# Antibody Fv design against the RNase P protein

The target is the protein component of ribonuclease P from Bacillota, part of the enzyme that trims precursor tRNAs. The site consists mainly of loops and adjoining strands, with small and hydrophobic residues flanked by charged ones.

Target sequence: MRAETLQRNEEFQELYRHGRSYVGRCVVVYALARGAGGTRVGFTVGKKVGHAVERNRVRRRLREIYRLLYPELASGFDLVIVARGRAKAAPHGVLAGELKGLLRRAGVLAGEEKNA

Starting Fv: VH: DVQLQESGPSLVKPSQTLSLTCSVTGDSIRINIWSWIRKFPGNRLEYMGYVAAGDRIYYNPSLKSRISITRDTSKNQYYLDLNSVTTEDTATYYCANLAKDYWGQGTLVTVSA VL: DIVLTQSPATLSVTPGNSVSLSCRASQSVSNYLHWYQQKSHESPRLLIKYASQSESGIPSRFSGSGSGTDFTLSINSVETEDFGMYFCQQSRSLPLTFGGGTKLEIK

Here is the predicted structure of the unmutated complex.
Amino acid sequence: MRAETLQRNEEFQELYRHGRSYVGRCVVVYALARGAGGTRVGFTVGKKVGHAVERNRVRRRLREIYRLLYPELASGFDLVIVARGRAKAAPHGVLAGELKGLLRRAGVLAGEEKNA
Amino acid sequence: DVQLQESGPSLVKPSQTLSLTCSVTGDSIRINIWSWIRKFPGNRLEYMGYVAAGDRIYYNPSLKSRISITRDTSKNQYYLDLNSVTTEDTATYYCANLAKDYWGQGTLVTVSA
Amino acid sequence: DIVLTQSPATLSVTPGNSVSLSCRASQSVSNYLHWYQQKSHESPRLLIKYASQSESGIPSRFSGSGSGTDFTLSINSVETEDFGMYFCQQSRSLPLTFGGGTKLEIK
């Protein structure tokens, strides 16, 4: 199943304004319950990560981690995943573990029990 | 095959608490957003609120402190309590997961003396 | 709360003809507007999500358009099974709100 994405800047702004934030060292997750459809995601890379090449690399790493988690995620959320400066140098396992933990705190990923 | 089924009394007296149960089979309520929605006579729909993972809740401000939505993950059920009801709370009550388009059949609750 | 006003309240149509149902929002809902069908004694059924995206299994004769405050559900070549109530619903902001509905009936 292909992950759905946010398409418009105003959709990102709604998450920053009205979404609940879950803050990690490398990543922040904003989550907002919506009505219909699968969970949608947008990715933002903070300026402290670096210039275009570095930001694109971090974005790609987060998108791949998210893609692998997507089958386990709750439906009906809009998410914005923000990479912080520390994400640039974070080992893959650290980044994946942190994103997974934030999604659990947001209620988008089940804690100890897998989806049926 | 996911199924949602509302259960509870069909008649409630004014000033009492309306209590409903949604029993969910075929999917776990530990994740996702689980809502209550009611349909008044005349076809007006009102979103009442939800419970989600971590027992996170949302309640429609129009219902203020009258509403409580809770869940019991061990029974795979979630609940609606609506306090201090009046005849204006007469409606068909649905439990739903809107994101997956899962709806119960609806249960008519009449508030009458 | 965001108010959704649907028009007309009742729409009579001969099967085979095409119709359009209107939903106006009291403030912008961007593309967070969804369309449901509800037939007598049934639960609502999602047809269109995010203004224009068909839900899986929905006949292609149903389509949605619009953005912001003005939205349209179109049914090309209405079939007898399409008669019933149609509701729009916004998810831009909580509480989620529904329109008052349009009844589609046989002419």

All structures and binding effects here are computed, and none has been tested experimentally. Binder residues are marked HC (heavy chain) or LC (light chain), and unmarked residues are the target's. Numbering is sequential along each chain and follows no antibody scheme. Each variant is built on and compared with the reference, the best design so far, which changes only where stated.

## 1. HC Ile31Lys, LC Arg92Lys

HC Ile31 rests against Ala74, Val108, Leu109 and Ala110, and the LC Arg92 backbone hydrogen-bonds to Arg34. The predicted classification of this mutant is affinity-reducing.

The pose shifts, and HC Lys31 turns toward Pro71 and Glu72, keeping only Ala74 of its old partners. LC Lys92 retains the backbone bond and meets Glu14. Leaving the hydrophobic patch is the likely cost.

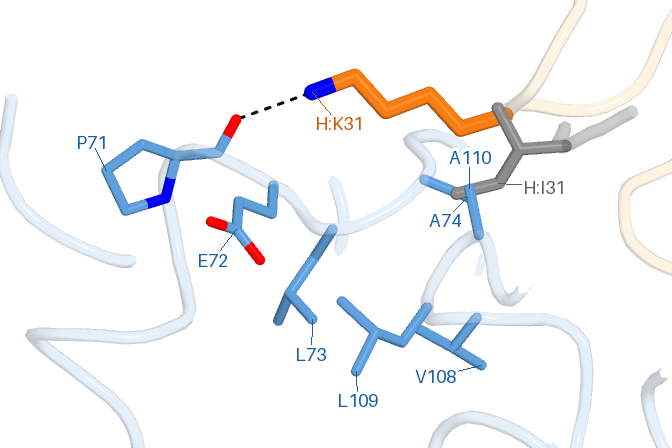
HC Ile31Lys near Pro71, Ala74 and Leu109, with the old side chain gray, the new one orange and target residues blue. Here and below, any dashes link polar atoms that lie close in one sampled model; the text goes by what most predictions agree on, which may be fewer bonds.

## 2. HC Ile33Val, LC Tyr32Trp

HC Ile33 contacts Ala33, Gly76 and Phe77, while LC Tyr32 lies against Arg40. This variant is predicted to be a far weaker binder than the reference.

HC Val33 keeps Phe77 and gains Gly35 but loses Ala33 and Gly76. LC Trp32 spreads across Glu11, Arg34, Arg40 and Asp78. The shorter valine may pack less well, and a bulky indole may suit that charged cluster poorly.

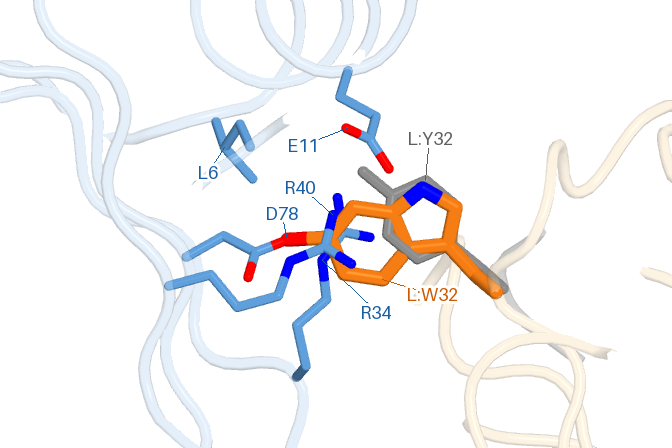
LC Tyr32Trp with Glu11, Arg34, Arg40 and Asp78.

## 3. HC Ala99Leu, LC Tyr50Leu

HC Ala99, in CDR-H3, sits against Ser75, and LC Tyr50 has no stable contact. Binding-wise, the modelled variant is impaired.

The Fv adopts a different pose, with HC Leu99 on Phe77 and LC Leu50 grazing Ser75. The original pose may lack room for the larger CDR-H3 side chain.

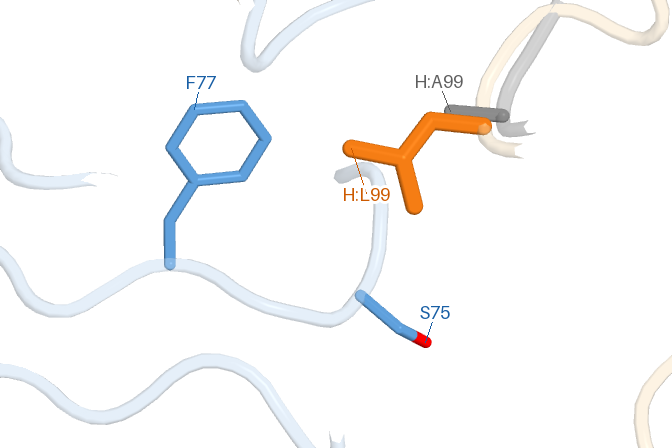
HC Ala99Leu with Ser75 and Phe77, the reference overlaid on the variant's pose.

## 4. HC Gly54Ala, HC Arg56Leu

In CDR-H2, HC Gly54 has no lasting contact, while HC Arg56 hydrogen-bonds to Tyr22 and presses against the similarly charged Arg20. The interface is predicted to bind better, and this variant becomes the reference.

HC Leu56 brushes Arg20, Ala106 and Gly107, and HC Ala54 still has no steady partner. Elsewhere, LC Tyr32 trades its Arg40 contact for a hydrogen bond to Arg34. Relief of charge repulsion is a plausible reason, although the alanine could contribute through loop shape.

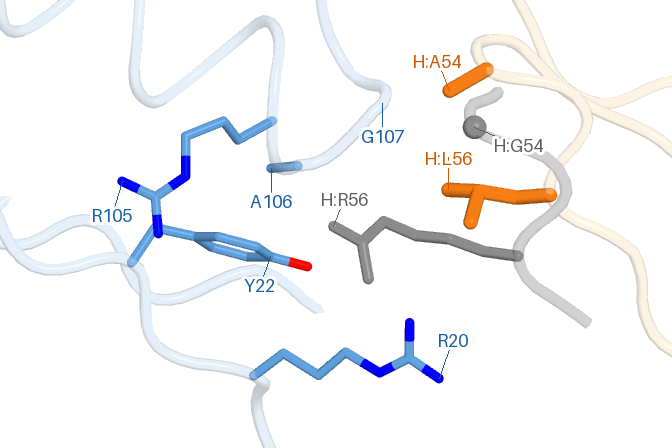
HC Arg56Leu and HC Gly54Ala with Arg20, Tyr22, Ala106 and Gly107.

## 5. HC Asn32Gln, HC Ala99Gly

HC Asn32 touches Ala74 and hydrogen-bonds to the Ser75 backbone. HC Ala99 touches Ser75 and now forms backbone-to-backbone bonds with Gly35 and Gly37. The mutant is predicted to be roughly affinity-neutral, so the reference stays.

HC Gln32 preserves both asparagine contacts. HC Gly99 only skims Ser75 and the Gly35–Gly38 loop. New packing, including HC Leu98 on Ala36, may offset the lost hydrogen bonds.

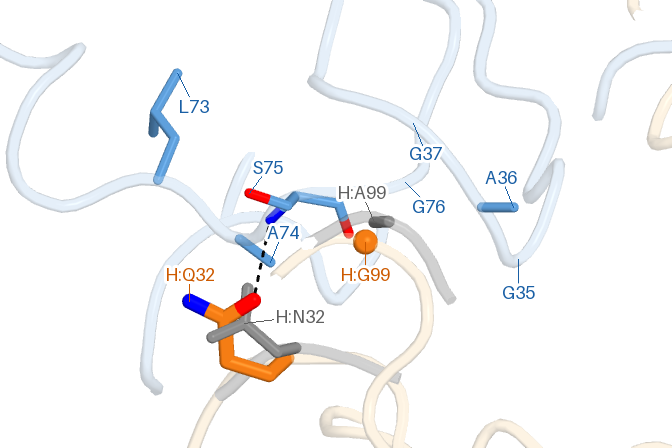
HC Ala99Gly and HC Asn32Gln with Gly35, Gly37, Ala74 and Ser75.

## 6. HC Ile31Pro, LC Ser91Asn

HC Ile31 nestles among Leu73, Ala74, Leu109 and Ala110. LC Ser91 contacts Arg34 and hydrogen-bonds to it through its own backbone. Relative to the reference, this is a much weaker predicted binder.

In a shifted pose, HC Pro31 loses Leu73, and LC Asn91 bonds to the Ala36 backbone instead. Neighbouring HC Asn32 releases Ala74 and Ser75, suggesting that proline distorts CDR-H1.

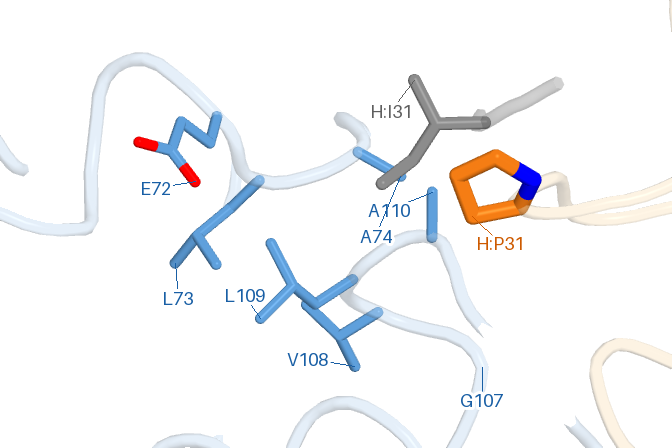
HC Ile31Pro with Leu73, Ala74, Leu109 and Ala110.

## 7. HC Asn32Thr, LC Tyr32Phe

HC Asn32 holds the Ser75 backbone, and LC Tyr32 lies against Arg34 and hydrogen-bonds to it. Predicted binding is severely impaired.

No reliable pose emerges, so the new contacts are unknown. Branched threonine may not reach Ser75, and phenylalanine lacks the hydrogen-bonding hydroxyl. Either could be responsible.

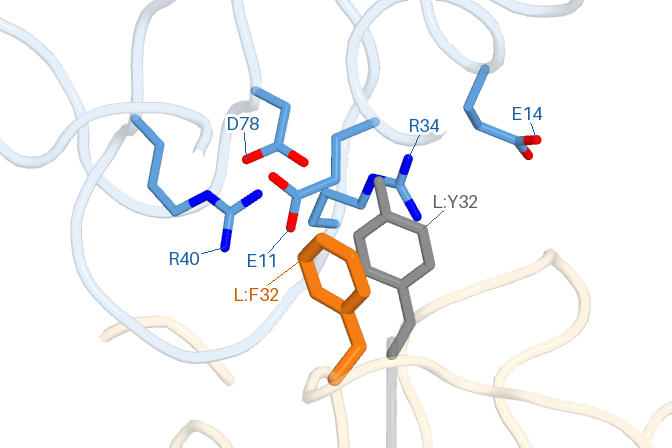
LC Tyr32Phe with Arg34, Arg40 and Asp78.

## 8. HC Ile31Met, LC Asn31Trp

HC Ile31 occupies its hydrophobic patch, while LC Asn31 touches Arg8 and hydrogen-bonds to Glu11. For this variant, the modelled interface binds worse.

The pose moves, HC Met31 loses Leu73, and LC Trp31 contacts only Gln7. The bond from LC Ser30 to Glu10 also disappears. Lost polar contacts and a looser hydrophobic fit may both matter.

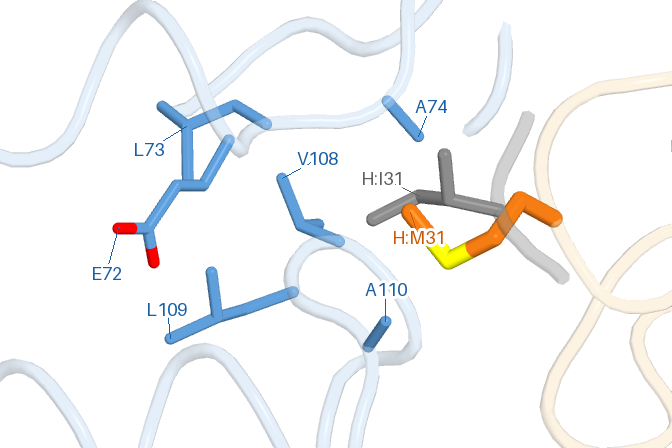
HC Ile31Met with Leu73, Ala74, Leu109 and Ala110.

## 9. HC Ile29Val, HC Ala99Gly

HC Ile29 makes no persistent target contact, and HC Ala99 touches Ser75 and bonds to the Gly35 and Gly37 backbones. The computed classification is affinity-enhancing, and both mutations enter the reference.

HC Gly99 gives up those bonds for light contact. As in variant 5, HC Ile33 gains Gly35, HC Leu56 gains Phe77 and HC Leu98 gains Ala36, so glycine probably permits this repacking. The contacts do not explain why only this pairing helps: HC Val29 may act indirectly, or HC Gln32 may have masked a benefit.

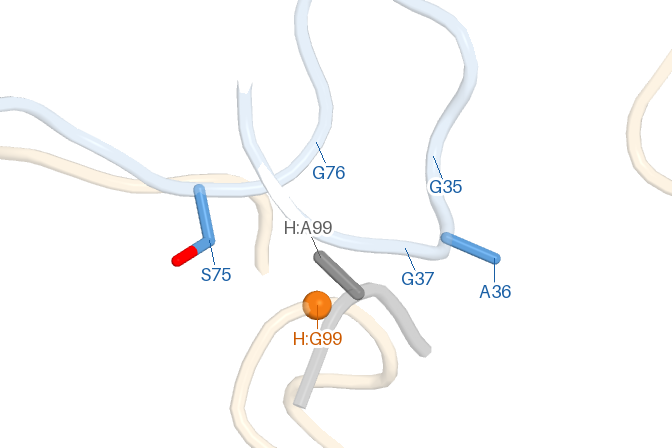
HC Ala99Gly with Gly35, Ala36, Gly37 and Ser75.

## 10. HC Ala53Leu, HC Leu98Tyr

HC Ala53 sits on Gly107, and HC Leu98 on Ala36. This variant of the reference is expected to be a far weaker binder.

HC Leu53 keeps Gly107, but HC Tyr98 only grazes Gly35 and Ala36. The pose shifts, and LC Tyr32 loses its Arg34 bond and its packing against Asp78. Added bulk probably displaces the Fv from these closely approached loops.

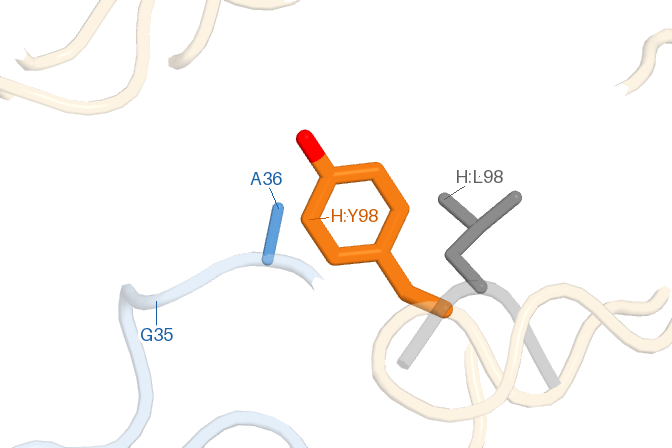
HC Leu98Tyr with Gly35 and Ala36.

## 11. HC Asn32Thr, LC Tyr32Arg

HC Asn32 engages Ala74 and Ser75, while LC Tyr32 now hydrogen-bonds to Arg34, Arg40 and Asp78. Binding-wise, the variant is predicted to be greatly impaired.

The Fv cannot be placed with confidence. LC Arg32 may be repelled by the two target arginines, but variant 7 shares both HC Asn32Thr and this outcome, so the threonine is also suspect.

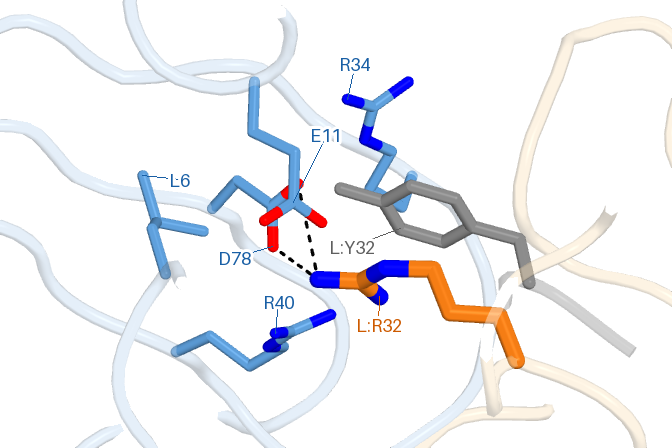
LC Tyr32Arg with Glu11, Arg34, Arg40 and Asp78.

## 12. HC Asn32Leu, LC Tyr50Trp

HC Asn32 bonds to Ser75. LC Tyr50 now lies against Gly37 and Arg40 and hydrogen-bonds to the Gly38 backbone. The interface is computed to bind far worse.

The binding geometry is unresolved. Leucine's side chain cannot hydrogen-bond and tryptophan lacks tyrosine's hydroxyl, so two links to the target backbone may be lost together.

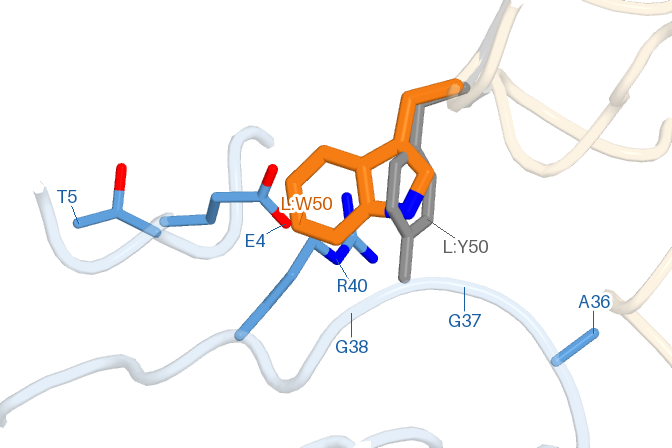
LC Tyr50Trp with Gly37, Gly38 and Arg40, the variant overlaid on the reference pose.

## 13. HC Ala53Asn, HC Leu98Pro

HC Ala53 and HC Leu98 contact Gly107 and Ala36, respectively. The prediction classes this mutant as strongly affinity-reducing.

HC Asn53 makes only glancing contact with Arg105, Ala106 and Gly107, while HC Pro98 rests on Gly35 and Ala36. These modest changes do not explain so large a drop, though proline might strain CDR-H3.

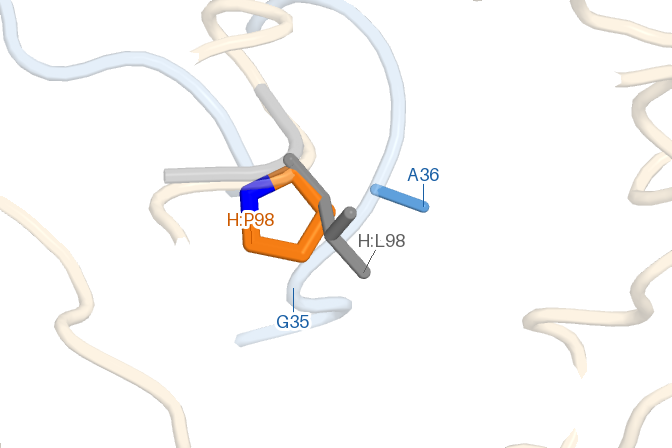
HC Leu98Pro with Gly35 and Ala36.

## 14. HC Ile31Val, HC Gly99Asp

HC Ile31 covers Ala74, Val108, Leu109 and Ala110, and HC Gly99 skims Ser75 and the Gly35–Gly38 loop. The variant is a much weaker predicted binder than the reference.

No dependable pose is found. Aspartate probably forces bulk and charge into a tight, uncharged space, while valine may underfill the hydrophobic patch.

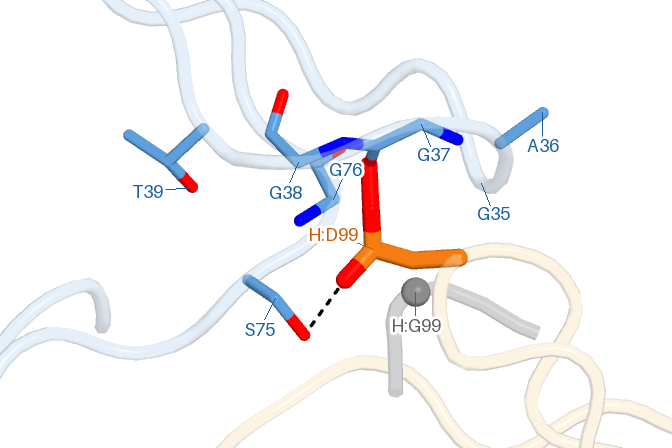
HC Gly99Asp with Gly35, Ala36, Gly37, Gly38 and Ser75.

## 15. LC Val29Ile, LC Asn31Asp

In CDR-L1, LC Val29 has no regular target partner, and LC Asn31 now hydrogen-bonds to Arg40. Predicted binding is improved, and the variant becomes the reference.

LC Asp31 forms a salt bridge with Arg40, which plausibly outweighs repulsion from nearby Glu11. LC Ile29 gains no stable contact, though an indirect contribution remains possible.

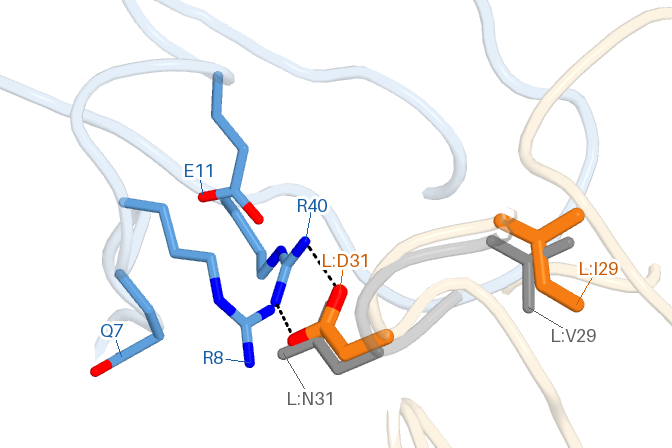
LC Asn31Asp and LC Val29Ile with Arg8, Glu11 and Arg40.

## Final design and what the predictions favor

Variant 15 is the best overall and is predicted to bind far better than the start. It carries HC Ile29Val, HC Gly54Ala, HC Arg56Leu, HC Ala99Gly, LC Val29Ile and LC Asn31Asp.

Final Fv: VH: DVQLQESGPSLVKPSQTLSLTCSVTGDSVRINIWSWIRKFPGNRLEYMGYVAAADLIYYNPSLKSRISITRDTSKNQYYLDLNSVTTEDTATYYCANLGKDYWGQGTLVTVSA VL: DIVLTQSPATLSVTPGNSVSLSCRASQSISDYLHWYQQKSHESPRLLIKYASQSESGIPSRFSGSGSGTDFTLSINSVETEDFGMYFCQQSRSLPLTFGGGTKLEIK

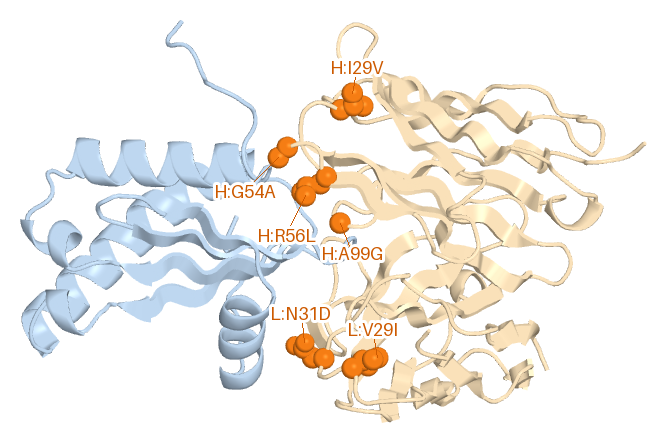
The final complex, with the target pale blue, the binder pale orange and side chains that differ from the start as orange spheres.

Because mutations come in pairs, preferences at single positions are inferences. On the heavy chain, the predictions favor aliphatic packing: HC Ile31 on the Ala74 and Val108–Ala110 patch, HC Ile33 and HC Leu56 on Phe77, and HC Leu98 on Ala36. They also favor an amide at HC 32 to bond the Ser75 backbone, and small residues at HC 53 and HC 99, where target loops come close.

On the light chain, they favor polar partners: LC Tyr32 for Arg34 and Asp78, LC Tyr50 for the Gly38 backbone, and an acid at LC 31 for Arg40. Salt bridges from LC Lys49 to Glu4 and from LC Arg92 to Glu14 add to the modelled interface.

The predictions argue against positive charge beside Arg20, charge on the hydrophobic patch, bulk against the glycine-rich loop, proline at HC 31 or HC 98, and replacing the amide or tyrosines with side chains that cannot reproduce their hydrogen bonds.